# Side-chain swaps in a nanobody directed at a Nautilia periplasmic protein

The target was a periplasmic protein from Nautilia, or possibly one domain of it: MKKIFSLSILVIFAFAFNVNQTYTCETLGLSFKENNKTYNIPNNEKTKAQLQKTLKALYAVKIKPQDKSLVIYVDNKSDTLDFVKMVDNKVPLYKTKASDLFILTDPKSSQIGISIPAQKMIIYYQCK

The starting binder was a nanobody, numbered here sequentially along its chain: QVQLAETGGGLVQPGGARTLSCAASESIENFYFIGWYRQAPGKPRELVAEISSDGRTNYGDSLKGRFTISRDNAANTVNLQMNNLAPEDTALYYCNARTLVDLRLHHYWGQGTQVTVSS

Computed backbone of the complex, before any changes:
């Protein structure tokens, strides 16, 4: 009983995004794979306009962590992602019901990654 | 809908130099990568050089130093300077651009320009 309530809950809150708080996340860039090679497109002054055109509503998203799920908001639409597992025992992984989109959250850096496996693409974000 | 037009091919003597130019039908700043591939008879198409939207360059193996890619945003062209040409550089050279369409990476190709290094 004490083990279940005390340390596990406190560690999650200390290293995770705050539950029920909405965070605004803006892209840091994206990566994709082609022919077993990884390409990176950083978000900077030279790439910003192109990334905005390419990502459209995905250029900036909002998230709201919940107890066992994560809500994402994209252009006034929302979806609730289910918790899957901890990756490397540190980073929570979430997925859509259709398993076509995955989100990794990193509480220490306030960053997230949105993986789109069908496109071999990951979009990285800084959250505030 | 994206059109790429190569110029600058032709016959050149061994040890010679040549500049290829690629003009695009839309702003080259719209592409994540734009550059050059080549295909010699009986061989697969291979990367020669490419430049990213923020100016990073990639070259095919052993081509850096002899070949230099550059872009001119004002002229809307991507240029390949080729130096110290040898018979093994004889190939059809293609301009290539990559962008995203519906969150999918898409390649656009020109018709190619022939470079022939005489023996």
């Amino acid at each position: 009983m004490k083990k279940i309530f005390s340390l596990s809950i406190l560690v999650i809150f200390a290293f995770a995004f705050n539950v029920n708080q909405t965070y605004t996340c803006e892209t840091l860039g994206l990566s994709f794979k082609e022919n077993n090679k990884t390409y990176n497109i950083p978000n900077n002054e030279k790439t910003k306009a192109q990334l905005q055109k390419t990502l459209k509503a995905l250029y900036a998203v909002k998230i709201k962590p919940q107890d066992k799920s994560l809500v994402i908001y994209v252009d006034n639409k929302s979806d609730t992602l289910d918790f899957v597992k901890m990756v490397d025992n540190k980073v929570p992984l979430y997925k859509t019901k259709a398993s076509d989109l995955f989100i990794l959250t990193d509480p220490k850096s306030s960053q997230i990654g949105i993986s789109i496996p069908a496109q071999k693409m990951i979009i990285y974000y800084q959250c505030k | 809908q994206v059109q790429l037009a190569e110029t600058g091919g032709g016959l050149v003597q061994p040890g010679g130099a040549r500049t290829l130019s690629c003009a695009a039908s839309e702003s080259i700043e719209n592409f994540y990568f734009i550059g050059w591939y080549r295909q010699a008879p009986g061989k697969p198409r291979e990367l020669v050089a490419e430049i990213s939207s923020d100016g990073r360059t990639n070259y095919g193996d052993s081509l850096k130093g002899r070949f230099t890619i550059s872009r001119d945003n004002a002229a809307n062209t991507v240029n390949l300077q080729m130096n110290n040409l040898a018979p093994e550089d004889t190939a059809l050279y293609y301009c290539n651009a990559r962008t995203l369409v519906d969150l999918r990476l898409h390649h656009y190709w020109g018709q190619g320009t022939q470079v022939t290094v005489s023996s």

All structures and binding effects were computed from modelled complexes rather than measured.

1. L103V was a probable impairment, and a large one, relative to the starting binder, which served as the first baseline. L103, in CDR3, had rested against L55 in a target helix, and the mutant could not be placed reliably on the target. Valine is shorter than leucine and branches closer to the backbone, so it may have lacked the reach for this hydrophobic surface.

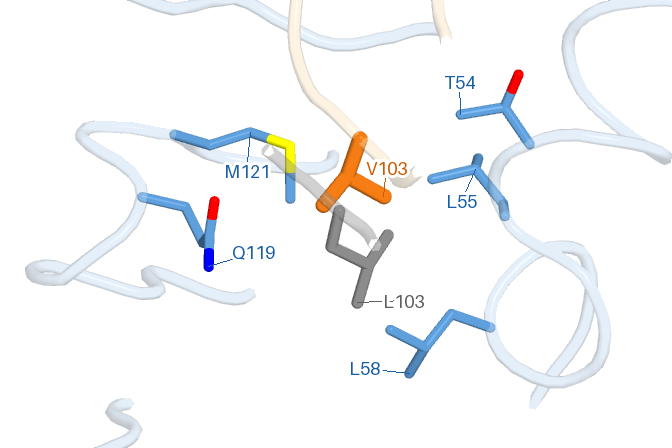
Binder swap L103V near target T54, L55, L58, Q119 and M121, with the old side chain in gray, the new one in orange and target residues in blue. Each close-up shows one of several predicted models, with close polar atoms joined by dashes; a bond that most other predictions lack is treated as absent in the text.

2. In this binder, Y32F+D54P+L103I was predicted to reduce binding sharply. Y32, in CDR1, had lain against target I41, Q50, L51 and T54, hydrogen-bonding to the last. D54, in CDR2, had hydrogen-bonded to target N44 beside K46 and T47. Proline cannot make that side-chain bond, and isoleucine branches early, as valine does. With no dependable model of the complex, the loss could not be assigned to one swap.

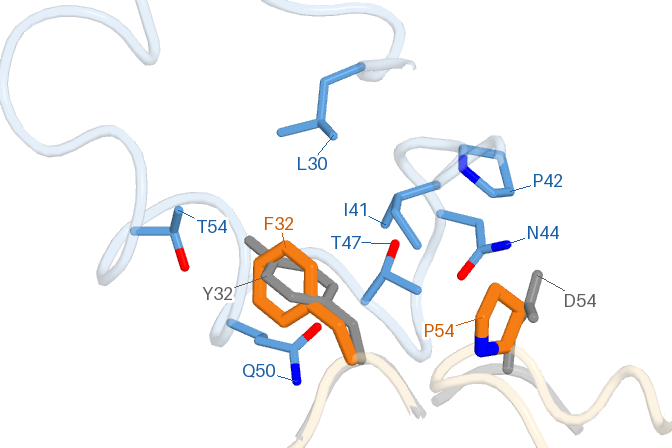
Binder swaps Y32F+D54P, with the mutant laid onto the baseline pose near target I41, N44, T47, Q50 and T54.

3. E29V+F31L+Y32L appeared in the predictions to render the binder far less potent than the baseline. Binder E29 and F31 had made backbone hydrogen bonds to target Q50, which different side chains could in principle preserve. The mutant's position was uncertain, but a changed CDR1 shape or the loss of the broad ring at binder position 32 could have been responsible.

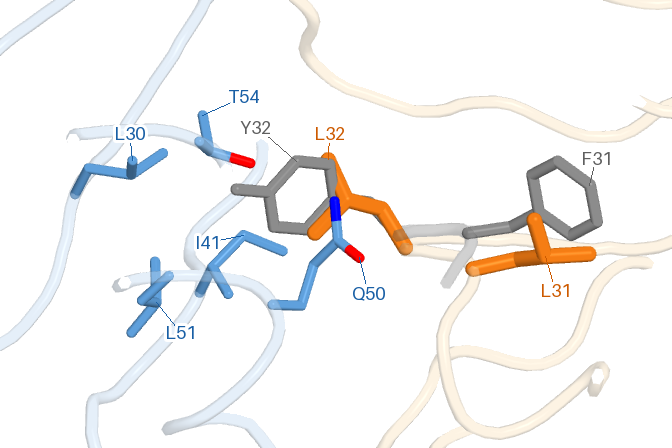
Binder swaps F31L+Y32L near target L30, I41, Q50, L51 and T54.

4. Given Y32F+F33Y+L100I, the mutant was expected to surpass the baseline in binding. Binder F32 kept the tyrosine's neighbours while giving up the hydrogen bond to target T54, and Y33 still covered target F32, Y39 and I41. In CDR3, I100 retained target T54 and M121 and also reached L30. Elsewhere, binder E50 met target Y39, binder R98 hydrogen-bonded to that tyrosine, and binder L103 reached target I116. Fuller hydrophobic contact was a plausible reason for the gain, though no swap could be credited separately. All three were carried into the new baseline.

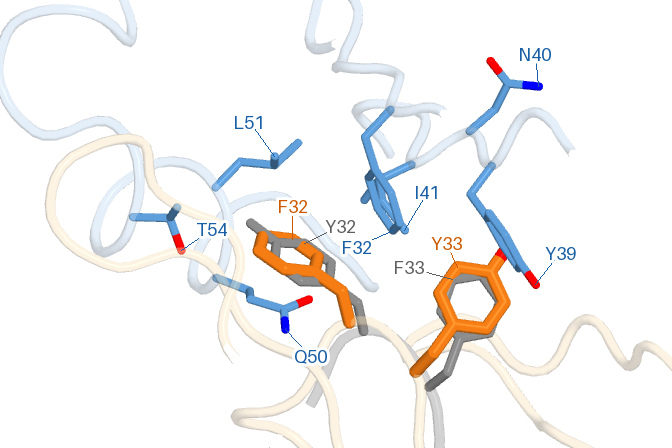
Binder swaps Y32F+F33Y near target F32, Y39, I41, Q50, L51 and T54.

5. For S53H+D102L+L105I, the predicted call was much weaker binding. Binder S53 had hydrogen-bonded to target Q50, while D102 only grazed target K56. Binder L105 had sat against target F32 and E34, its backbone bonded to Q119. No credible complex emerged. Histidine may have crowded a site suited to serine, although either CDR3 swap could also have contributed.

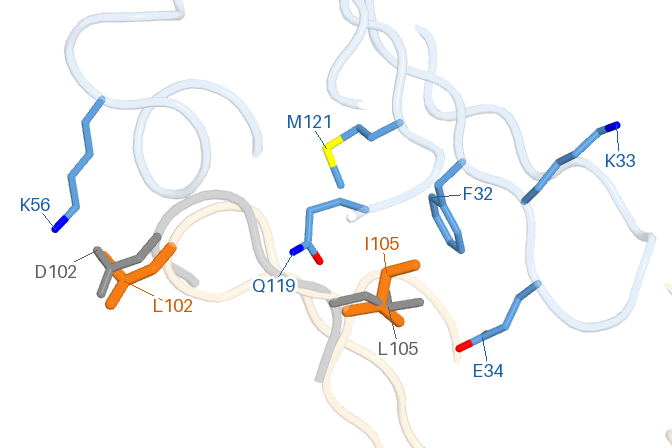
Binder swaps D102L+L105I near target F32, E34, K56, Q119 and M121.

6. Y33R+L103A+L105I was a probable severe impairment, and its placement on the target was unresolved. Arginine put a flexible, charged chain where binder Y33 had covered target F32, Y39 and I41. Alanine removed most of binder L103, which in this baseline touched target L58 and I116. Both swaps plausibly sacrificed hydrophobic contact, and the part played by L105I remained unknown.

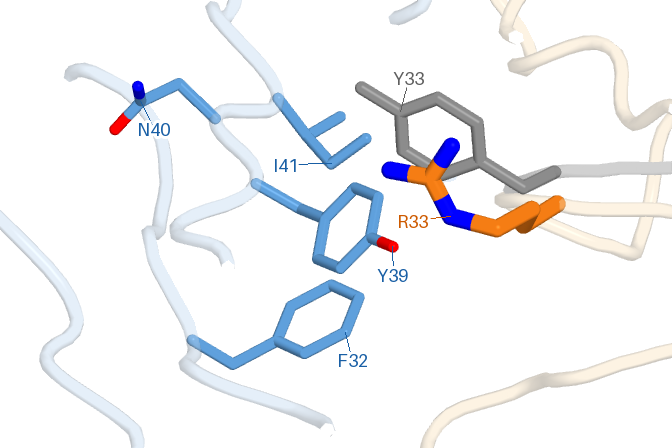
Binder swap Y33R near target F32, Y39, N40 and I41.

7. In this binder, N58E+R98K+H107S was predicted to boost binding. N58, in CDR2, had only skimmed target K37 and Y39, whereas E58 formed a salt bridge with K37, as binder E50 now did too. Binder K98 preserved the arginine's salt bridge to target E34 and lay against F32 and Y39, and the smaller S107 kept a hydrogen bond to E34.

Target Y39 gained a hydrogen bond from binder framework residue Y37 while losing those from binder positions 50 and 98. Target F32 now met binder I100 instead of Y33. Better charge pairing around target K37 may have explained the gain, but the swaps were not separated. This mutant became the baseline.

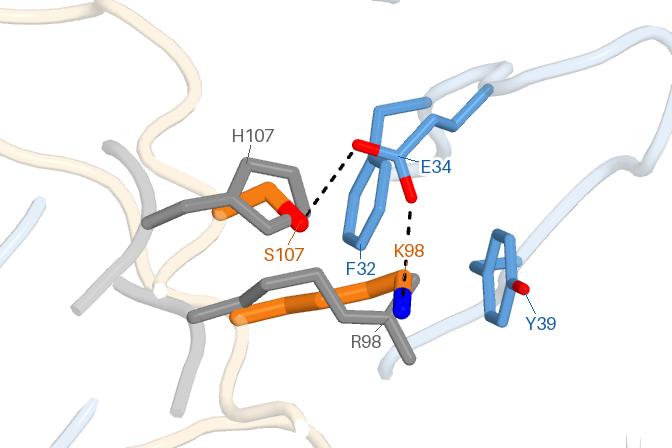
Binder swaps R98K+H107S near target F32, E34 and Y39.

8. F32V+Y33A+L105N rendered the binder, by prediction, much less potent than the baseline. Binder V32 touched target Y39 and I41 but no longer the helix residues Q50, L51 and T54. Binder A33 kept only target Y39, losing I41 and a hydrogen bond to the N40 backbone, and N105 found no lasting partner. The CDR1 backbone bonds to target Q50 disappeared, and target Y39 bonded to binder E50 in place of Y37. Together, the smaller or more polar side chains seemed to leave the hydrophobic surface poorly covered.

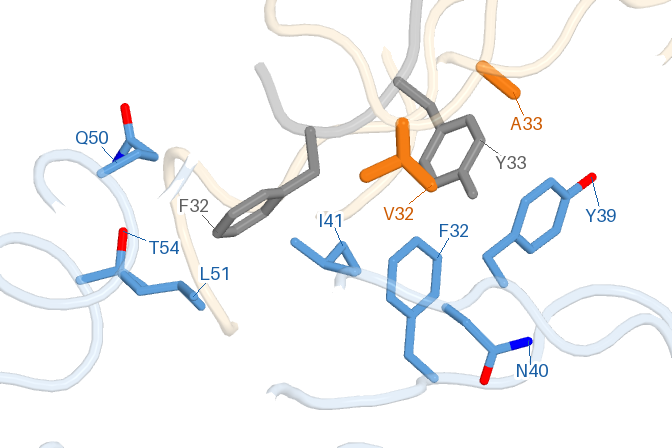
Binder swaps F32V+Y33A near target F32, Y39, I41, Q50, L51 and T54.

9. Given L105P alone, the mutant was expected to bind better than the baseline. Proline stayed against target F32 and rested on Q119, but gave up the leucine's contact with E34 and its backbone hydrogen bond to Q119. These contacts did not explain the gain. Because proline restricts the backbone, it may have held CDR3 in a favourable shape. The swap was carried forward.

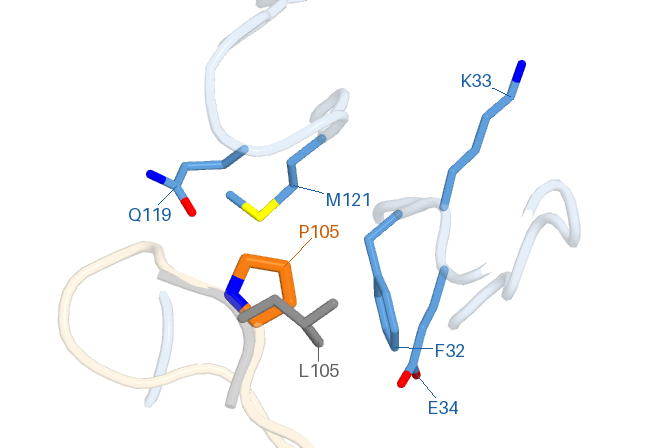
Binder swap L105P near target F32, E34, Q119 and M121.

10. The predicted call on F32L+K98L+L103V was a steep fall in binding, with no trustworthy arrangement of the complex. The mutant lacked the aromatic ring at binder position 32 and the charge that had paired K98 with target E34. It also shortened binder L103, by then touching target L58, I116 and M121. L103V had been damaging alone in the first mutant and might have sufficed here.

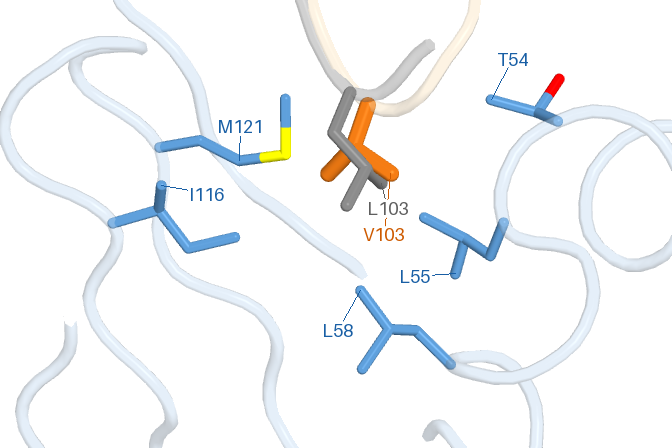
Binder swap L103V near target T54, L55, L58, I116 and M121.

11. F31S+D54Q+P105E was a probable major impairment, and the binder's location was left in doubt. Serine replaced a bulky residue whose backbone had bonded to target Q50. Glutamine lengthened and neutralised binder D54 beside target N44 and K46, while glutamate replaced the favourable proline with a charge next to target F32. Any of these might have contributed.

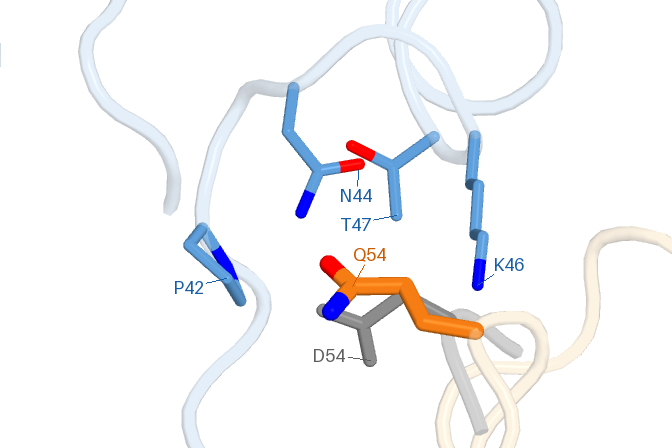
Binder swap D54Q, with the mutant laid onto the baseline pose near target P42, N44, K46 and T47.

12. In this binder, E29S+F32N+P105W was predicted to weaken binding greatly. S29 kept the backbone bond to target Q50. Binder N32 hydrogen-bonded to Q50 and touched I41 but lost target L51 and T54. Binder W105 lay against target F32, E34 and Q119, with hydrogen bonds to Q119. Meanwhile, binder Y33 lost target I41 and binder L103 lost target M121. The added polar bonds apparently could not offset the lost hydrophobic contact.

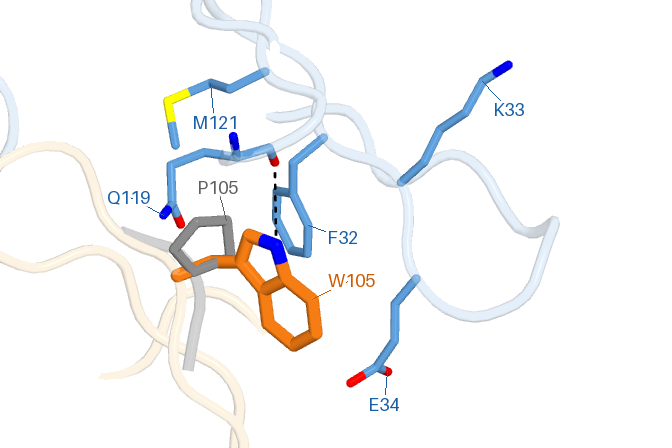
Binder swap P105W near target F32, E34, Q119 and M121.

13. V101I left the binder, as computed, about as potent as the baseline. Neither side chain at this CDR3 position made a persistent contact with the target, which probably explained why an extra carbon mattered so little. Valine was retained.

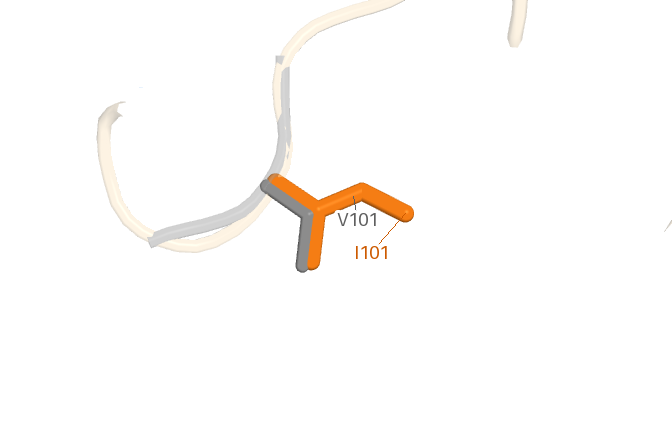
Binder swap V101I, with no target residue close enough to be drawn.

14. Given E29D+D54V+R56P, the mutant was expected to fall far short of the baseline. Binder V54 touched target I41 and T47 but lost the hydrogen bond to N44 and the contact with K46. Binder R56 had bonded to the target N40 backbone and leaned on P42, whereas proline made no lasting contact. Binder D29 merely brushed target Q50, F31 lost its backbone bond there, and F32 lost target L51 and T54. The pattern suggested that CDR1 and CDR2 had loosened together.

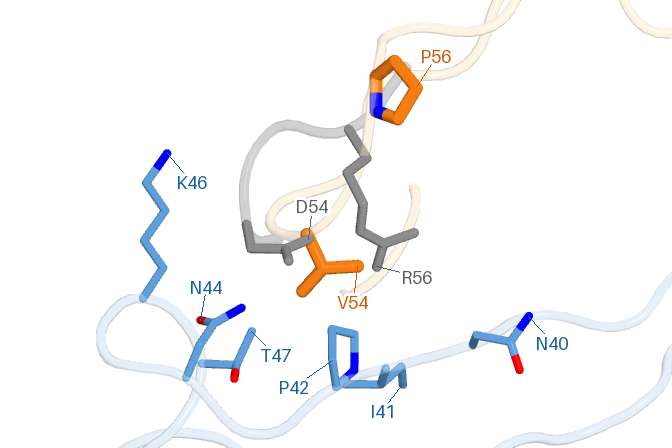
Binder swaps D54V+R56P near target N40, I41, P42, N44, K46 and T47.

15. For D54V+K98R+D102Y, the predicted call was greatly reduced binding, and the complex could not be modelled with confidence. Arginine at binder position 98 had paired with target E34 in earlier baselines, and D102 scarcely met target K56. Suspicion therefore fell on the loss of D54 and its bond to target N44, although crowding by the new tyrosine or arginine was not excluded.

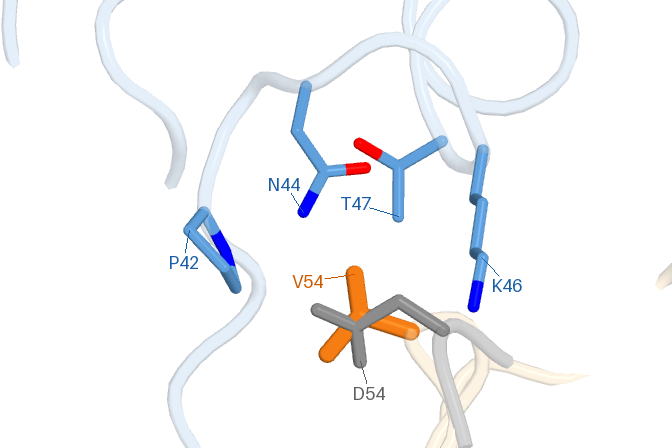
Binder swap D54V, with the mutant laid onto the baseline pose near target P42, N44, K46 and T47.

16. F32T+Y33R+E50N was a probable large impairment. It removed the adjacent CDR1 rings that had flanked target I41, along with the charge that paired binder E50 with target K37. No reliable structure resulted, so the hydrophobic and electrostatic costs could not be told apart.

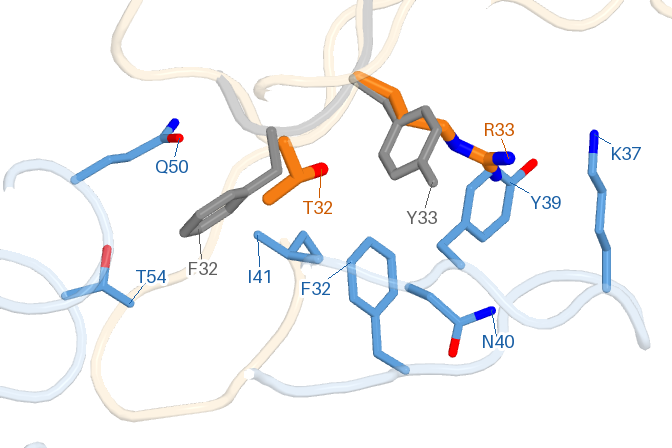
Binder swaps F32T+Y33R, with the mutant laid onto the baseline pose near target F32, K37, Y39, I41, Q50 and T54.

17. In this binder, Y33F was predicted to leave binding essentially unaltered. Phenylalanine kept target Y39 and I41 and regained target F32, while the hydrogen bond to the N40 backbone and binder E50's salt bridge to target K37 were lost. The ring thus seemed to matter more than its hydroxyl. Tyrosine stayed in the baseline.

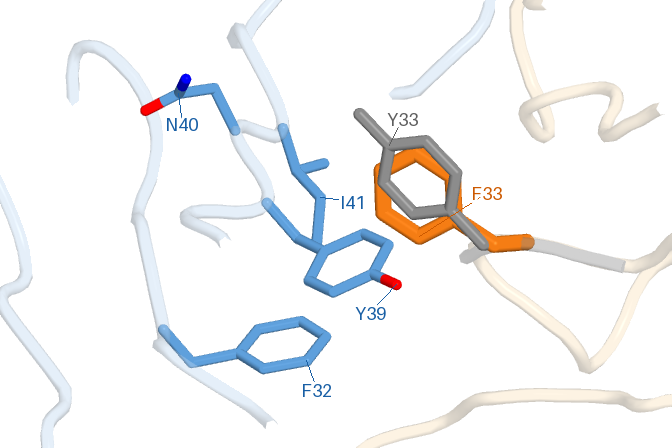
Binder swap Y33F near target F32, Y39, N40 and I41.

18. F32Q+K98I+I100Y appeared in the predictions to render the binder far less potent, and its orientation was unsettled. Glutamine replaced the ring beside target L51, and isoleucine removed the charge facing target E34. Tyrosine may also have been too large for the space binder I100 had filled among target L30, F32, T54 and M121. The baseline was kept.

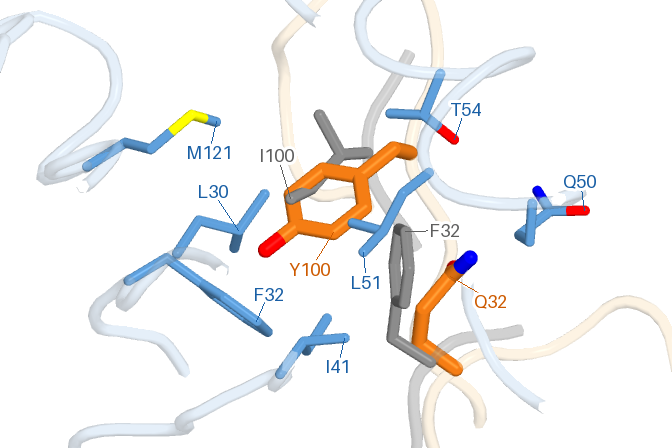
Binder swaps F32Q+I100Y near target L30, F32, I41, Q50, L51, T54 and M121.

The best design was the ninth mutant, carrying Y32F+F33Y+N58E+R98K+L100I+L105P+H107S. It had a confidently modelled interface and was predicted to bind far better than the starting nanobody.

Its sequence was: QVQLAETGGGLVQPGGARTLSCAASESIENFFYIGWYRQAPGKPRELVAEISSDGRTEYGDSLKGRFTISRDNAANTVNLQMNNLAPEDTALYYCNAKTIVDLRPHSYWGQGTQVTVSS

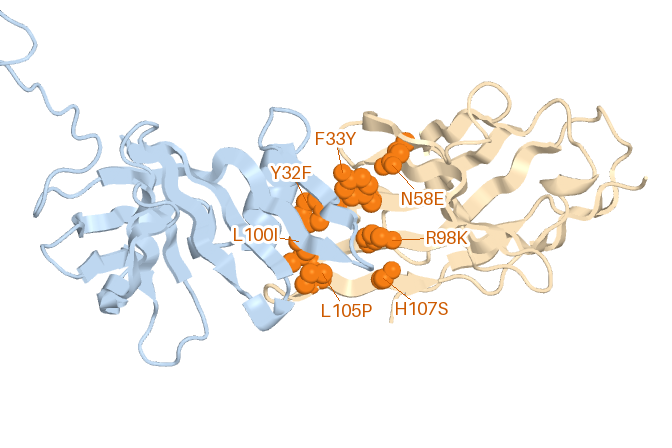
The final complex, with the target in pale blue, the binder in pale orange and side chains that differ from the start as orange spheres.

Overall, the predictions favoured a binder that covered the hydrophobic surface between the target's strands and helices. This meant aromatic rings at binder positions 32 and 33, around target Y39, I41, L51 and T54, with either phenylalanine or tyrosine serving at 33. It also meant an aliphatic residue at 100 against target L30, F32 and M121, leucine at 103 against target L58 and I116, and proline at 105 beside target F32 and Q119.

Around this core, the favoured design offered acidic residues at 50 and 58 to target K37, and a basic residue at 98 and a hydrogen-bonding one at 107 to target E34. Binder D54 and R56 held target N44 and the N40 backbone, while S53 and the CDR1 backbone held target Q50.

The predictions argued most directly against shortening binder L103 to valine. They also disfavoured non-aromatic residues at 32 or 33, replacement of D54 and loss of the charge at 98, although those changes were only ever tested alongside other swaps.